# Side-chain changes in a minibinder for a HEAT repeat protein

The target is a HEAT repeat domain-containing protein from Nonomuraea rubra, possibly a single domain of it. Its site combines largely nonpolar helical surfaces with loops bearing aromatic and charged residues.

Target sequence: MISGRFAAVAPSAPSFDEACESIAREPGAIRSIFPAAARRWGGGPSLFEGWGVEDVTRVLLVAALPLTGDDLAAEVEALYRAGGADEKRAVLLALALLGDELGDRALALVLDALGTDEPHLVTAALGAYAARWLPPGADPRARPPCPPAGTAPGFDDDRRP

The starting binder has 63 residues, forming two helices joined by a loop: MLSDSVERALFEAFLEDVETRIEFLESILRNPDDYREDFIELVRKSARRNRKAARELRKARRR

Backbone model:
């Protein structure tokens, strides 16, 4: 039913609560828990466009980190750099929920994602964090006013979704 | 009960992020000639998907 969609936003399994508590006690535990999230708590499409079930799960794991400032940014960057496309996507989605604790510290990850040919990373990067911290001229997909052609070979890659 | 309170707070954060993302994507779409066509098509698709998600989240919030 419709309420089941909202209740499924967060895993309700005891093992998920235990994983979050482990991360709160030892932040480094996230490095083994985060990659395994889809296997442990499920994955696949959700009813919420732009979010898979595993995206929500991974974002909640990041939210459990007991870190702020430079330490938070370093851990988030480590998860992004070590992760495959699904993990990178989840990190990008999490940035908006980490609030002012990050400031512009994770902007390099947004810029990295915007420079890829991975549509799911690009769209994940274009969220509330980017809206707040990405300066108007810094988007690598934007063009100077005069020649906005969009005909550059690197941007006409056929690996689109 | 406490778990429900945390879930509710995260739900509100997700909805706020989705709504801000929609506005950001639509600001890109107001000047489509400033971007490659394939990027604009991606942004249009993403905006439509996020508008649908926002409607579903708003429906779920009324519970």
């Amino acid at each position: 039913m419709i309420s089941g969609r909202f209740a499924a936003v967060a895993p309700s399994a005891p093992s998920f609560d235990e994983a979050c508590e482990s991360i709160a006690r030892e932040p480094g535990a996230i490095r083994s828990i985060f990659p395994a999230a889809a296997r442990r708590w499920g994955g696949g499409p959700s009813l919420f466009e732009g979010w898979g079930v595993e995206d929500v799960t991974r974002v909640l794991l990041v939210a459990a980190l007991p870190l702020t400032g430079d330490d938070l940014a370093a851990e988030v960057e480590a998860l992004y750099r070590a992760g495959g496309a699904d993990e990178k996507r989840a990190v990008l989605l999490a940035l908006a929920l980490l609030g002012d604790e990050l400031g512009d510290r994770a902007l390099a990850l947004v810029l990295d994602a915007l420079g890829t040919d991975e549509p799911h990373l690009v769209t994940a990067a274009l969220g509330a964090y980017a809206a707040r911290w990405l300066p108007p001229g810094a988007d690598p997909r934007a063009r100077p006013p005069c020649p906005p052609a969009g005909t550059a070979p690197g941007f006409d890659d056929d690996r689109r979704p | 009960m406490l778990s429900d309170s945390v879930e509710r707070a995260l739900f509100e954060a997700f909805l706020e992020d989705v709504e801000t993302r929609i506005e950001f994507l639509e600001s890109i779409l107001r000047n489509p000639d400033d971007y490659r066509e394939d990027f604009i098509e991606l942004v249009r698709k993403s905006a439509r998907r996020n508008r649908k998600a926002a409607r579903e989240l708003r429906k779920a919030r009324r519970r």

Every structure and binding outcome described here is computed, and none is measured. Each mutant is built on the running best and compared with it. Mutations always refer to the binder, and target residues are identified as such.

## V18F, D34Q, Y35W and L57P

Val18 has no steady contact, Asp34 shares a backbone hydrogen bond with target Arg143, Tyr35 touches target Ala142, and Leu57 rests against target Phe48. With these mutations, predicted affinity falls, and the starting design stays. The mutant cannot be placed reliably. Proline may disrupt the second helix, though its effect is not isolated.

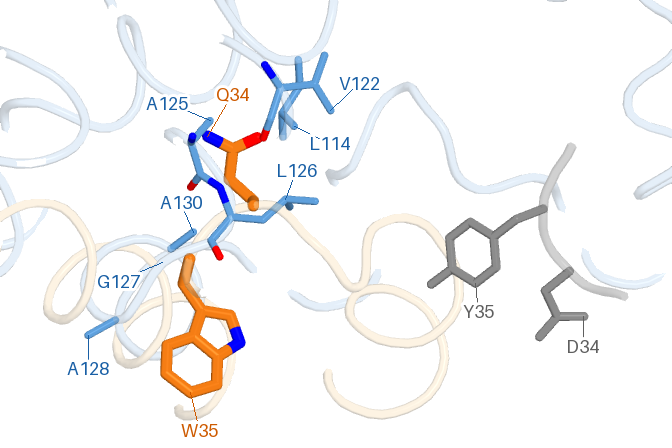
Y35W and D34Q on the earlier pose near target Val122 and Leu126, with old side chains gray, new ones orange and target residues blue. In every panel, a dashed line is a polar contact in that particular model; the text follows the consensus of the predictions, so the two can differ.

## E7Q, D17F, S46A and E56T

Glu7 grazes target Phe6, while Asp17 touches target Ala96 and hydrogen-bonds to the backbone of target Ala128. Ser46 and Glu56 meet target Thr123 and Phe48, respectively. Relative to the running best, the set seems to disfavor complex formation in the model and is dropped. No dependable pose emerges, possibly because phenylalanine cannot supply the aspartate's hydrogen bond.

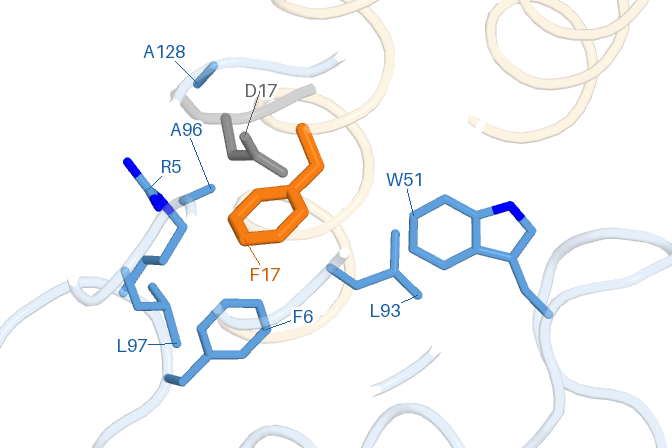
D17F near target Ala96 and Ala128.

## L42D

Leu42, on the second helix, lies against target Pro119, Val122 and Thr123. Carrying L42D, the binder is predicted to attach more firmly and becomes the running best. Asp42 keeps only target Pro119, and the binder shifts, bringing Phe11, Phe14 and Thr20 against target Arg5, Phe6 and Gly127. The benefit may come from reseating the first helix.

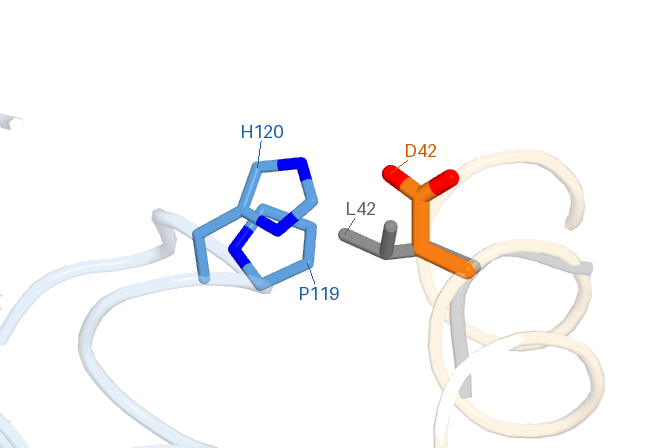
L42D beside target Pro119 and His120, with the old binder laid onto the new pose.

## D34R and V43M

Loop residue Asp34 now lacks a steady partner, and Val43 only brushes target Thr123. For this binder, the pair is predicted to help binding and is kept. Met43 reaches target Pro119 and Thr123, and the shifted pose brings Ile28 to target Pro140. Added nonpolar packing plausibly outweighs placing Arg34 near the like charges of target Arg143 and Arg160.

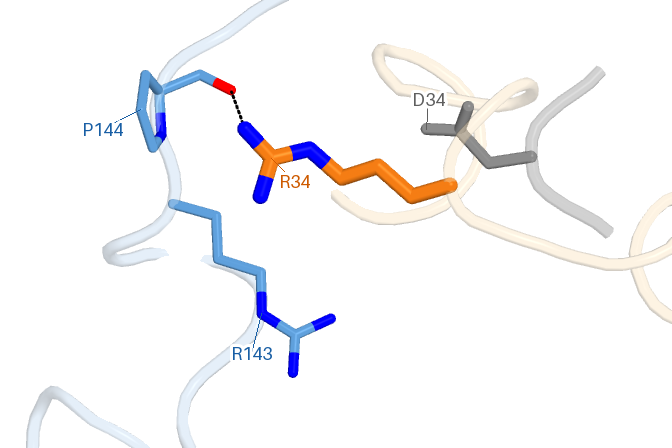
D34R near target Arg143 and Pro144.

## L10F, F11L, F39R and R44E

Leu10 and Phe11 touch target Phe6, Phe39 covers target Val122, and Arg44 has no lasting contact. With these mutations, computed affinity falls sharply, and none is kept. The pose is too uncertain to interpret, but putting a charge where Phe39 met a nonpolar side chain is one possible cause.

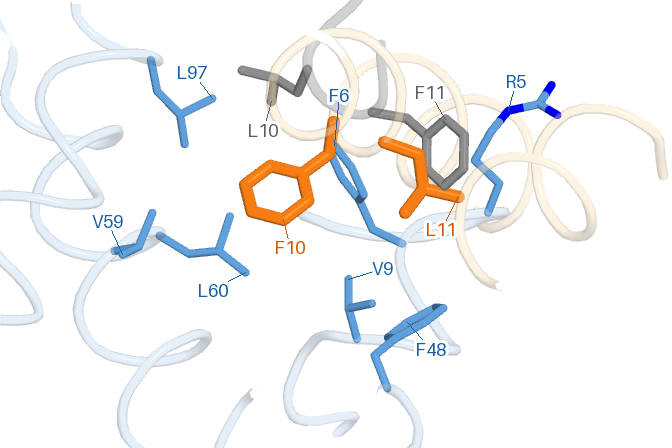
L10F and F11L on the earlier pose, near target Phe6 and Phe48.

## F14M and F39H

Phe14 nestles among target Phe6, Trp51 and Leu97, while Phe39 meets target Val122. Relative to the running best, the pair is predicted to strongly disfavor complex formation and is discarded. Met14 retains only target Trp51, and His39 turns to target Asp117 and Pro119, hydrogen-bonding to the former's backbone. Lost hydrophobic packing at either position could be responsible.

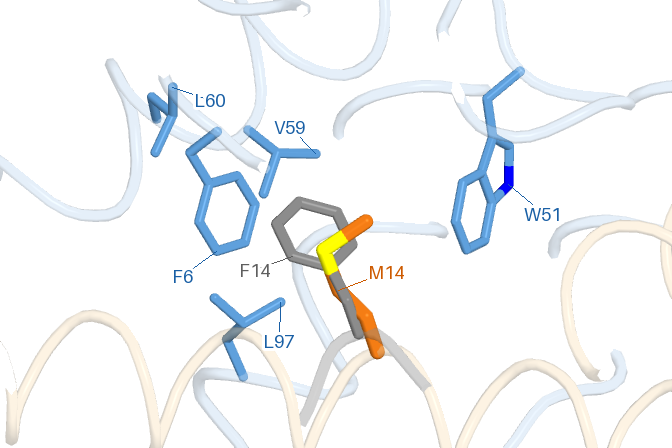
F14M among target Phe6, Trp51 and Leu97.

## D4R, A13V, F14M and E56Q

Asp4 and Glu56 have no steady partners, Ala13 grazes target Leu97, and Phe14 touches target Phe6, Trp51 and Leu97. Carrying these mutations, the binder is expected to attach more firmly, and all go forward.

Val13 fits against target Ala96 and Leu97. Met14 and Gln56 meet target Phe48, with Gln56 also hydrogen-bonding to the backbone of target Leu47 and Glu49. A neutral amide probably suits this acidic loop better than glutamate. Since F14M is tolerated here, F39H looks the likelier cause of the previous loss.

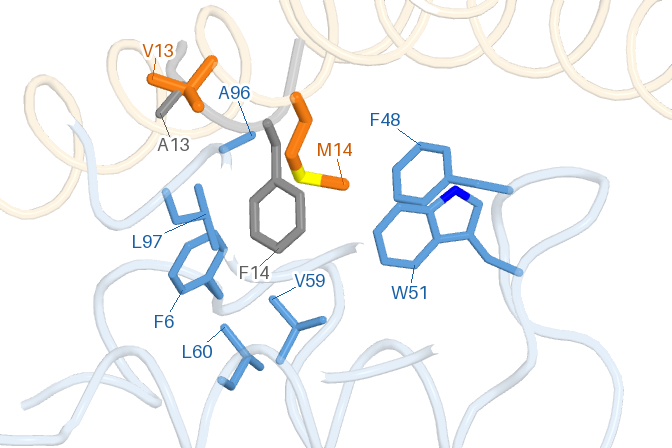
F14M and A13V near target Phe48, Ala96 and Leu97.

## D17E, T20Y, F24R and S46Q

Asp17 bonds to target Ala128, Thr20 touches target Gly127 and Ala128, and Ser46 meets target Thr123. Phe24 spans a broad patch including target Leu126, Ala130, Ala131 and Pro140. With this set, modelled affinity falls steeply, so the running best stands. Glu17 preserves the backbone bond, Tyr20 adds target Ala131, and Gln46 bonds to target Thr123. Arg24, however, retains only target Leu126, suggesting that this mostly nonpolar patch suits a charge poorly.

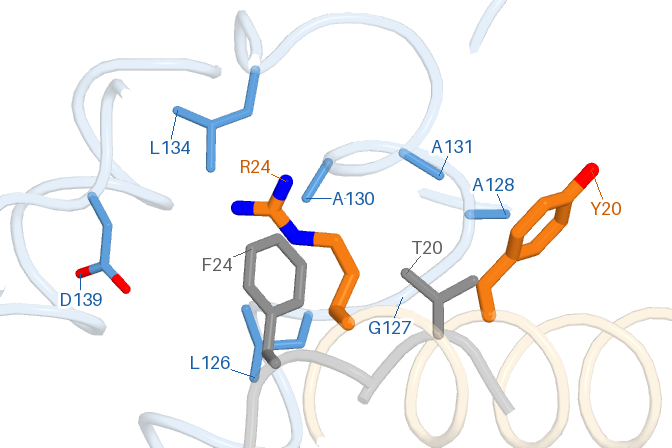
F24R and T20Y near target Leu126, Ala128 and Ala131.

## S27H

Ser27, late in the first helix, touches target Arg141. For this binder, S27H is predicted to be roughly binding-neutral and is not adopted. His27 meets the same arginine, so the ring apparently adds little.

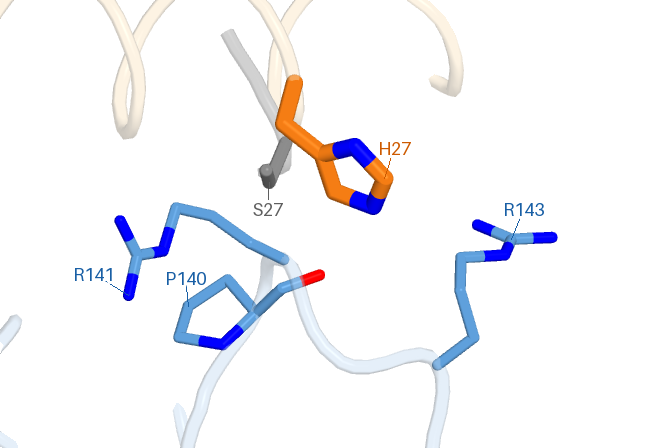
S27H beside target Arg141.

## R30D, D42L, R49E and L57Y

Arg30 has no steady contact. Asp42 touches target Pro119, Arg49 lies along target Glu49 and Gly50, and Leu57 meets target Phe48. With these mutations, predicted affinity drops greatly, and the mutant is set aside. Leu42 keeps its neighbor and Tyr57 adds a backbone bond to target Glu49, but the binder's new Glu49 disengages. Repulsion between the glutamates may contribute, as may undoing L42D.

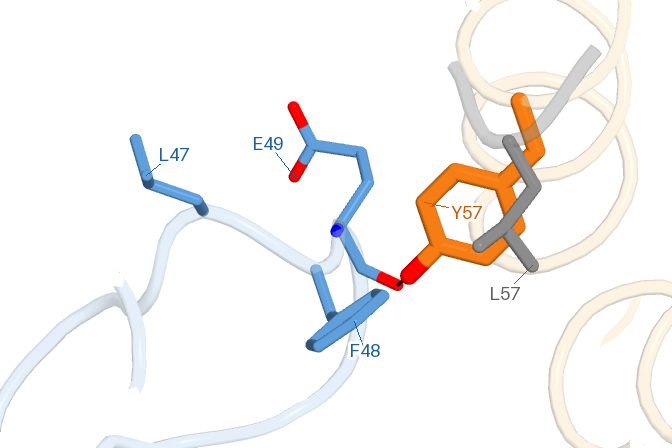
L57Y beside target Phe48 and Glu49.

## V6P and D17S

Val6 makes no regular contact, whereas Asp17 touches target Ala96 and bonds to target Ala128. Relative to the running best, the pair seems to strongly disfavor the modelled complex and is rejected. Pro6 remains unengaged, Ser17 merely skims the surface, and Arg21 loses its bond to target Ala124. Serine is probably too short to replace aspartate, although proline could also distort the helix.

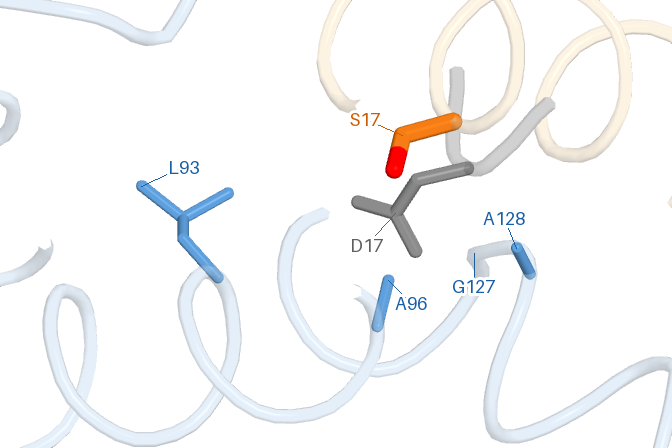
D17S near target Ala96 and Ala128.

## V6Y, F24V, R34K and Q56F

Val6 is unengaged, Phe24 covers the patch around target Ala130, Arg34 sits near target Arg143, and Gln56 bonds to target Leu47 and Glu49. Carrying these mutations, the binder is predicted to attach less firmly, and they are dropped. Tyr6 and Lys34 make little or no contact. Val24 misses target Ala130 and Ala131, while Phe56 touches target Phe48 without the hydrogen bonds. Either loss could explain the decline.

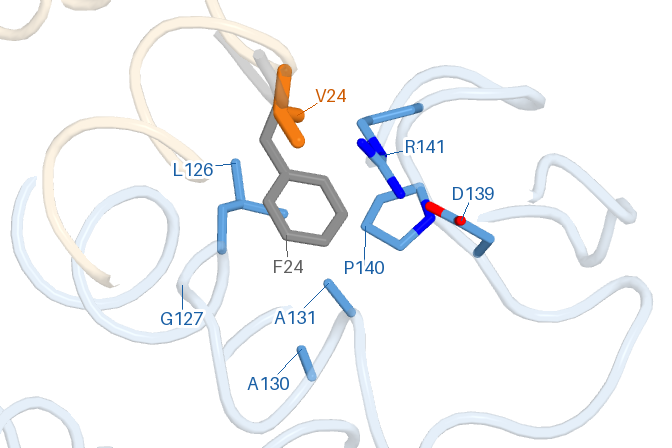
F24V near target Leu126, Ala130 and Pro140.

## M1G, T20A and R63Q

The terminal Met1 and Arg63 have no steady partners, and Thr20 rests on target Gly127 and Ala128. For this binder, the set helps predicted binding and gives the new running best. The ends stay free and Ala20 keeps the same neighbors, while Arg34 and Tyr35 gain bonds to the backbone of target Arg141 and Pro140. A smaller side chain at position 20 may let the binder settle differently.

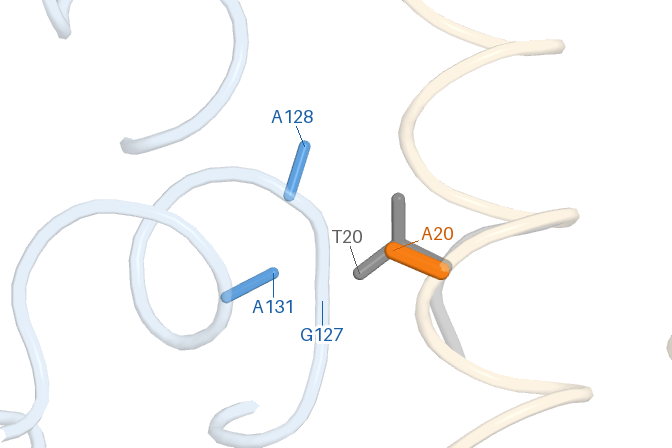
T20A near target Gly127 and Ala128, with the old binder laid onto the new pose.

## F11L, R21Q, F24L and R36D

Phe11 touches target Phe6, Val9 and Phe48, and Arg21 bonds to the backbone of target Thr123 and Ala124. Phe24 covers the patch around target Ala130, and Arg36 forms a salt bridge with target Asp117. With these mutations, computed affinity rises, and all are kept.

Leu11 retains the aromatic partners, Gln21 still bonds to target Thr123, and Leu24 holds target Leu126, Ala130 and Ala131. Asp36 forms a salt bridge with target Arg143, which also gains bonds to the binder's loop backbone. Better charge matching is a plausible reason, though no mutation is tested alone.

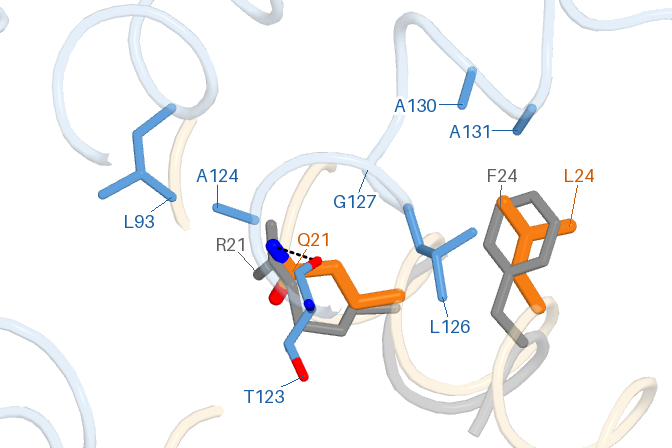
F24L and R21Q near target Thr123, Leu126 and Ala130.

## L10S, D17M, F39S and R49L

Leu10 touches target Phe6, Asp17 bonds to target Ala128, Phe39 meets target Val122 and Arg141, and Arg49 lies against target Glu49. Relative to the running best, this mutant is predicted to disfavor complex formation severely and is discarded. No trustworthy pose results. The serines presumably sacrifice hydrophobic packing, and methionine is a poor substitute for a hydrogen-bonding carboxylate.

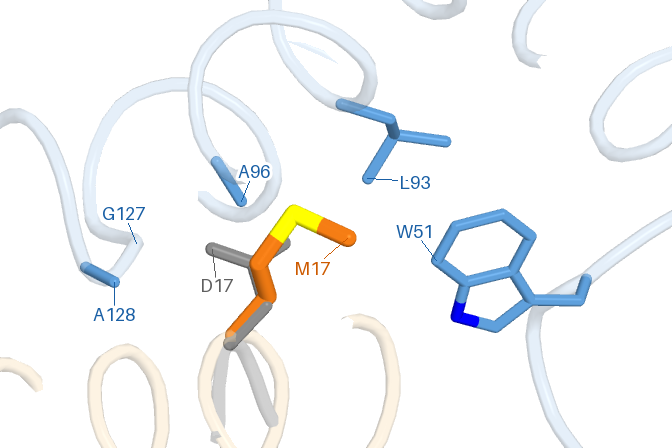
D17M on the earlier pose, near target Ala96 and Ala128.

## G1M, M14L, A53L and L57F

Gly1 brushes target Val9 and Ala10, and Met14 sits among target Phe6, Phe48 and Trp51. Ala53 and Leu57 touch target Glu49 and Phe48, respectively. Carrying these mutations, the binder is expected to attach about as firmly, so the running best stays. Met1 is free and Phe57 keeps its partner. Leu14 retains only target Trp51, but Leu53 adds target Phe48 and Trp51, so gains and losses may cancel.

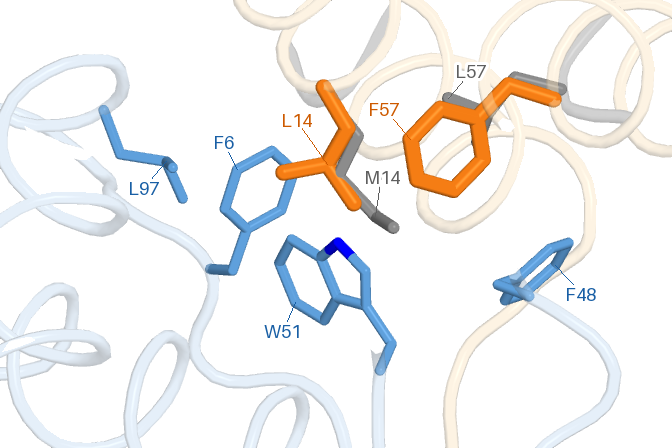
M14L and L57F near target Phe48 and Trp51.

## D17G, A20P, D33E and R34I

Asp17 and Ala20 sit against target Ala128, while Asp33 and Arg34 hydrogen-bond to target Arg143. For this binder, the set greatly hinders predicted binding and is rejected. Glu33 and Ile34 preserve the bonds made by the binder's backbone, but Gly17 and Pro20 scarcely reach the target. Both tend to destabilize helices, which likely compounds the loss of the aspartate's bond.

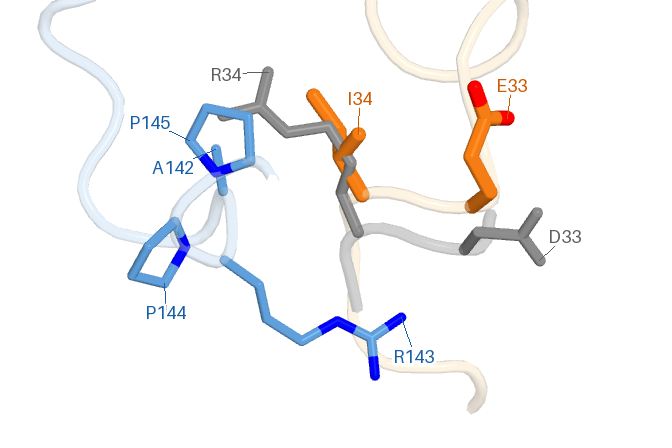
R34I and D33E near target Ala142 and Arg143.

## A53G

Ala53, on the second helix, touches target Glu49. With A53G, predicted affinity stays about where it was, and alanine is retained. Gly53 only grazes that glutamate, suggesting that the methyl contact matters little.

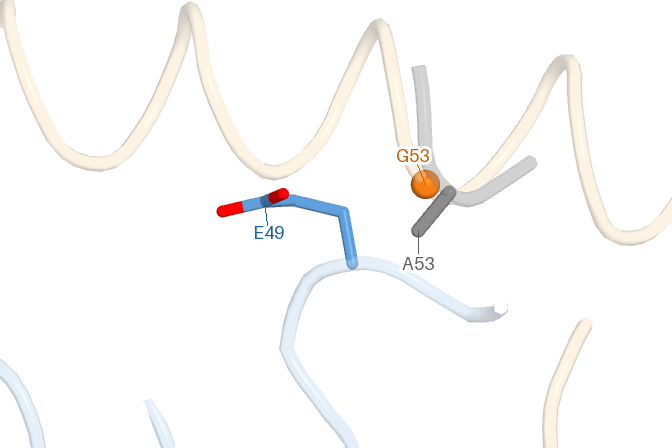
A53G beside target Glu49.

## What the target wants from a binder

The best design overall is the mutant that adds F11L, R21Q, F24L and R36D, and its predicted binding is far better than the start's. It also carries M1G, D4R, A13V, F14M, T20A, D34R, L42D, V43M, E56Q and R63Q.

Final sequence: GLSRSVERALLEVMLEDVEAQIELLESILRNPDRYDEDFIEDMRKSARRNRKAARQLRKARRQ

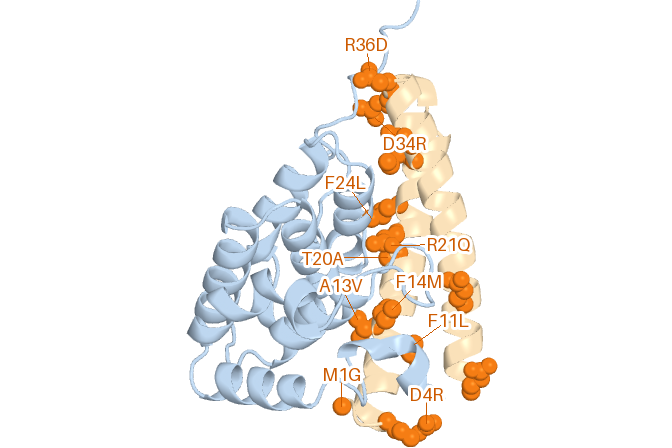
The final complex, with the target pale blue, the binder pale orange and side chains that differ from the start as orange spheres.

Along the first helix, the predictions favor nonpolar side chains at positions 10, 11 and 14 against the target's aromatic cluster of Phe6, Phe48 and Trp51, with Val13 on target Ala96 and Leu97. They also favor Asp17 bonding to the backbone of target Ala128, a small residue at 20, a hydrogen-bond donor at 21, and leucine or phenylalanine at 24 to reach target Ala130 and Ala131.

In the loop, the favored design pairs Asp36 with target Arg143. On the second helix, it places hydrophobic Phe39 and Met43 over target Val122, basic residues beside target Glu49, and Gln56 against that loop's backbone. Asp42 is the only gain demonstrated by a single mutation.

The predictions argue against replacing Asp17, making position 39 polar, putting proline in the helices or facing target Glu49 with an acid at binder position 49, although each warning rests on combined mutations. Positions 27 and 53 appear tolerant of the changes tried.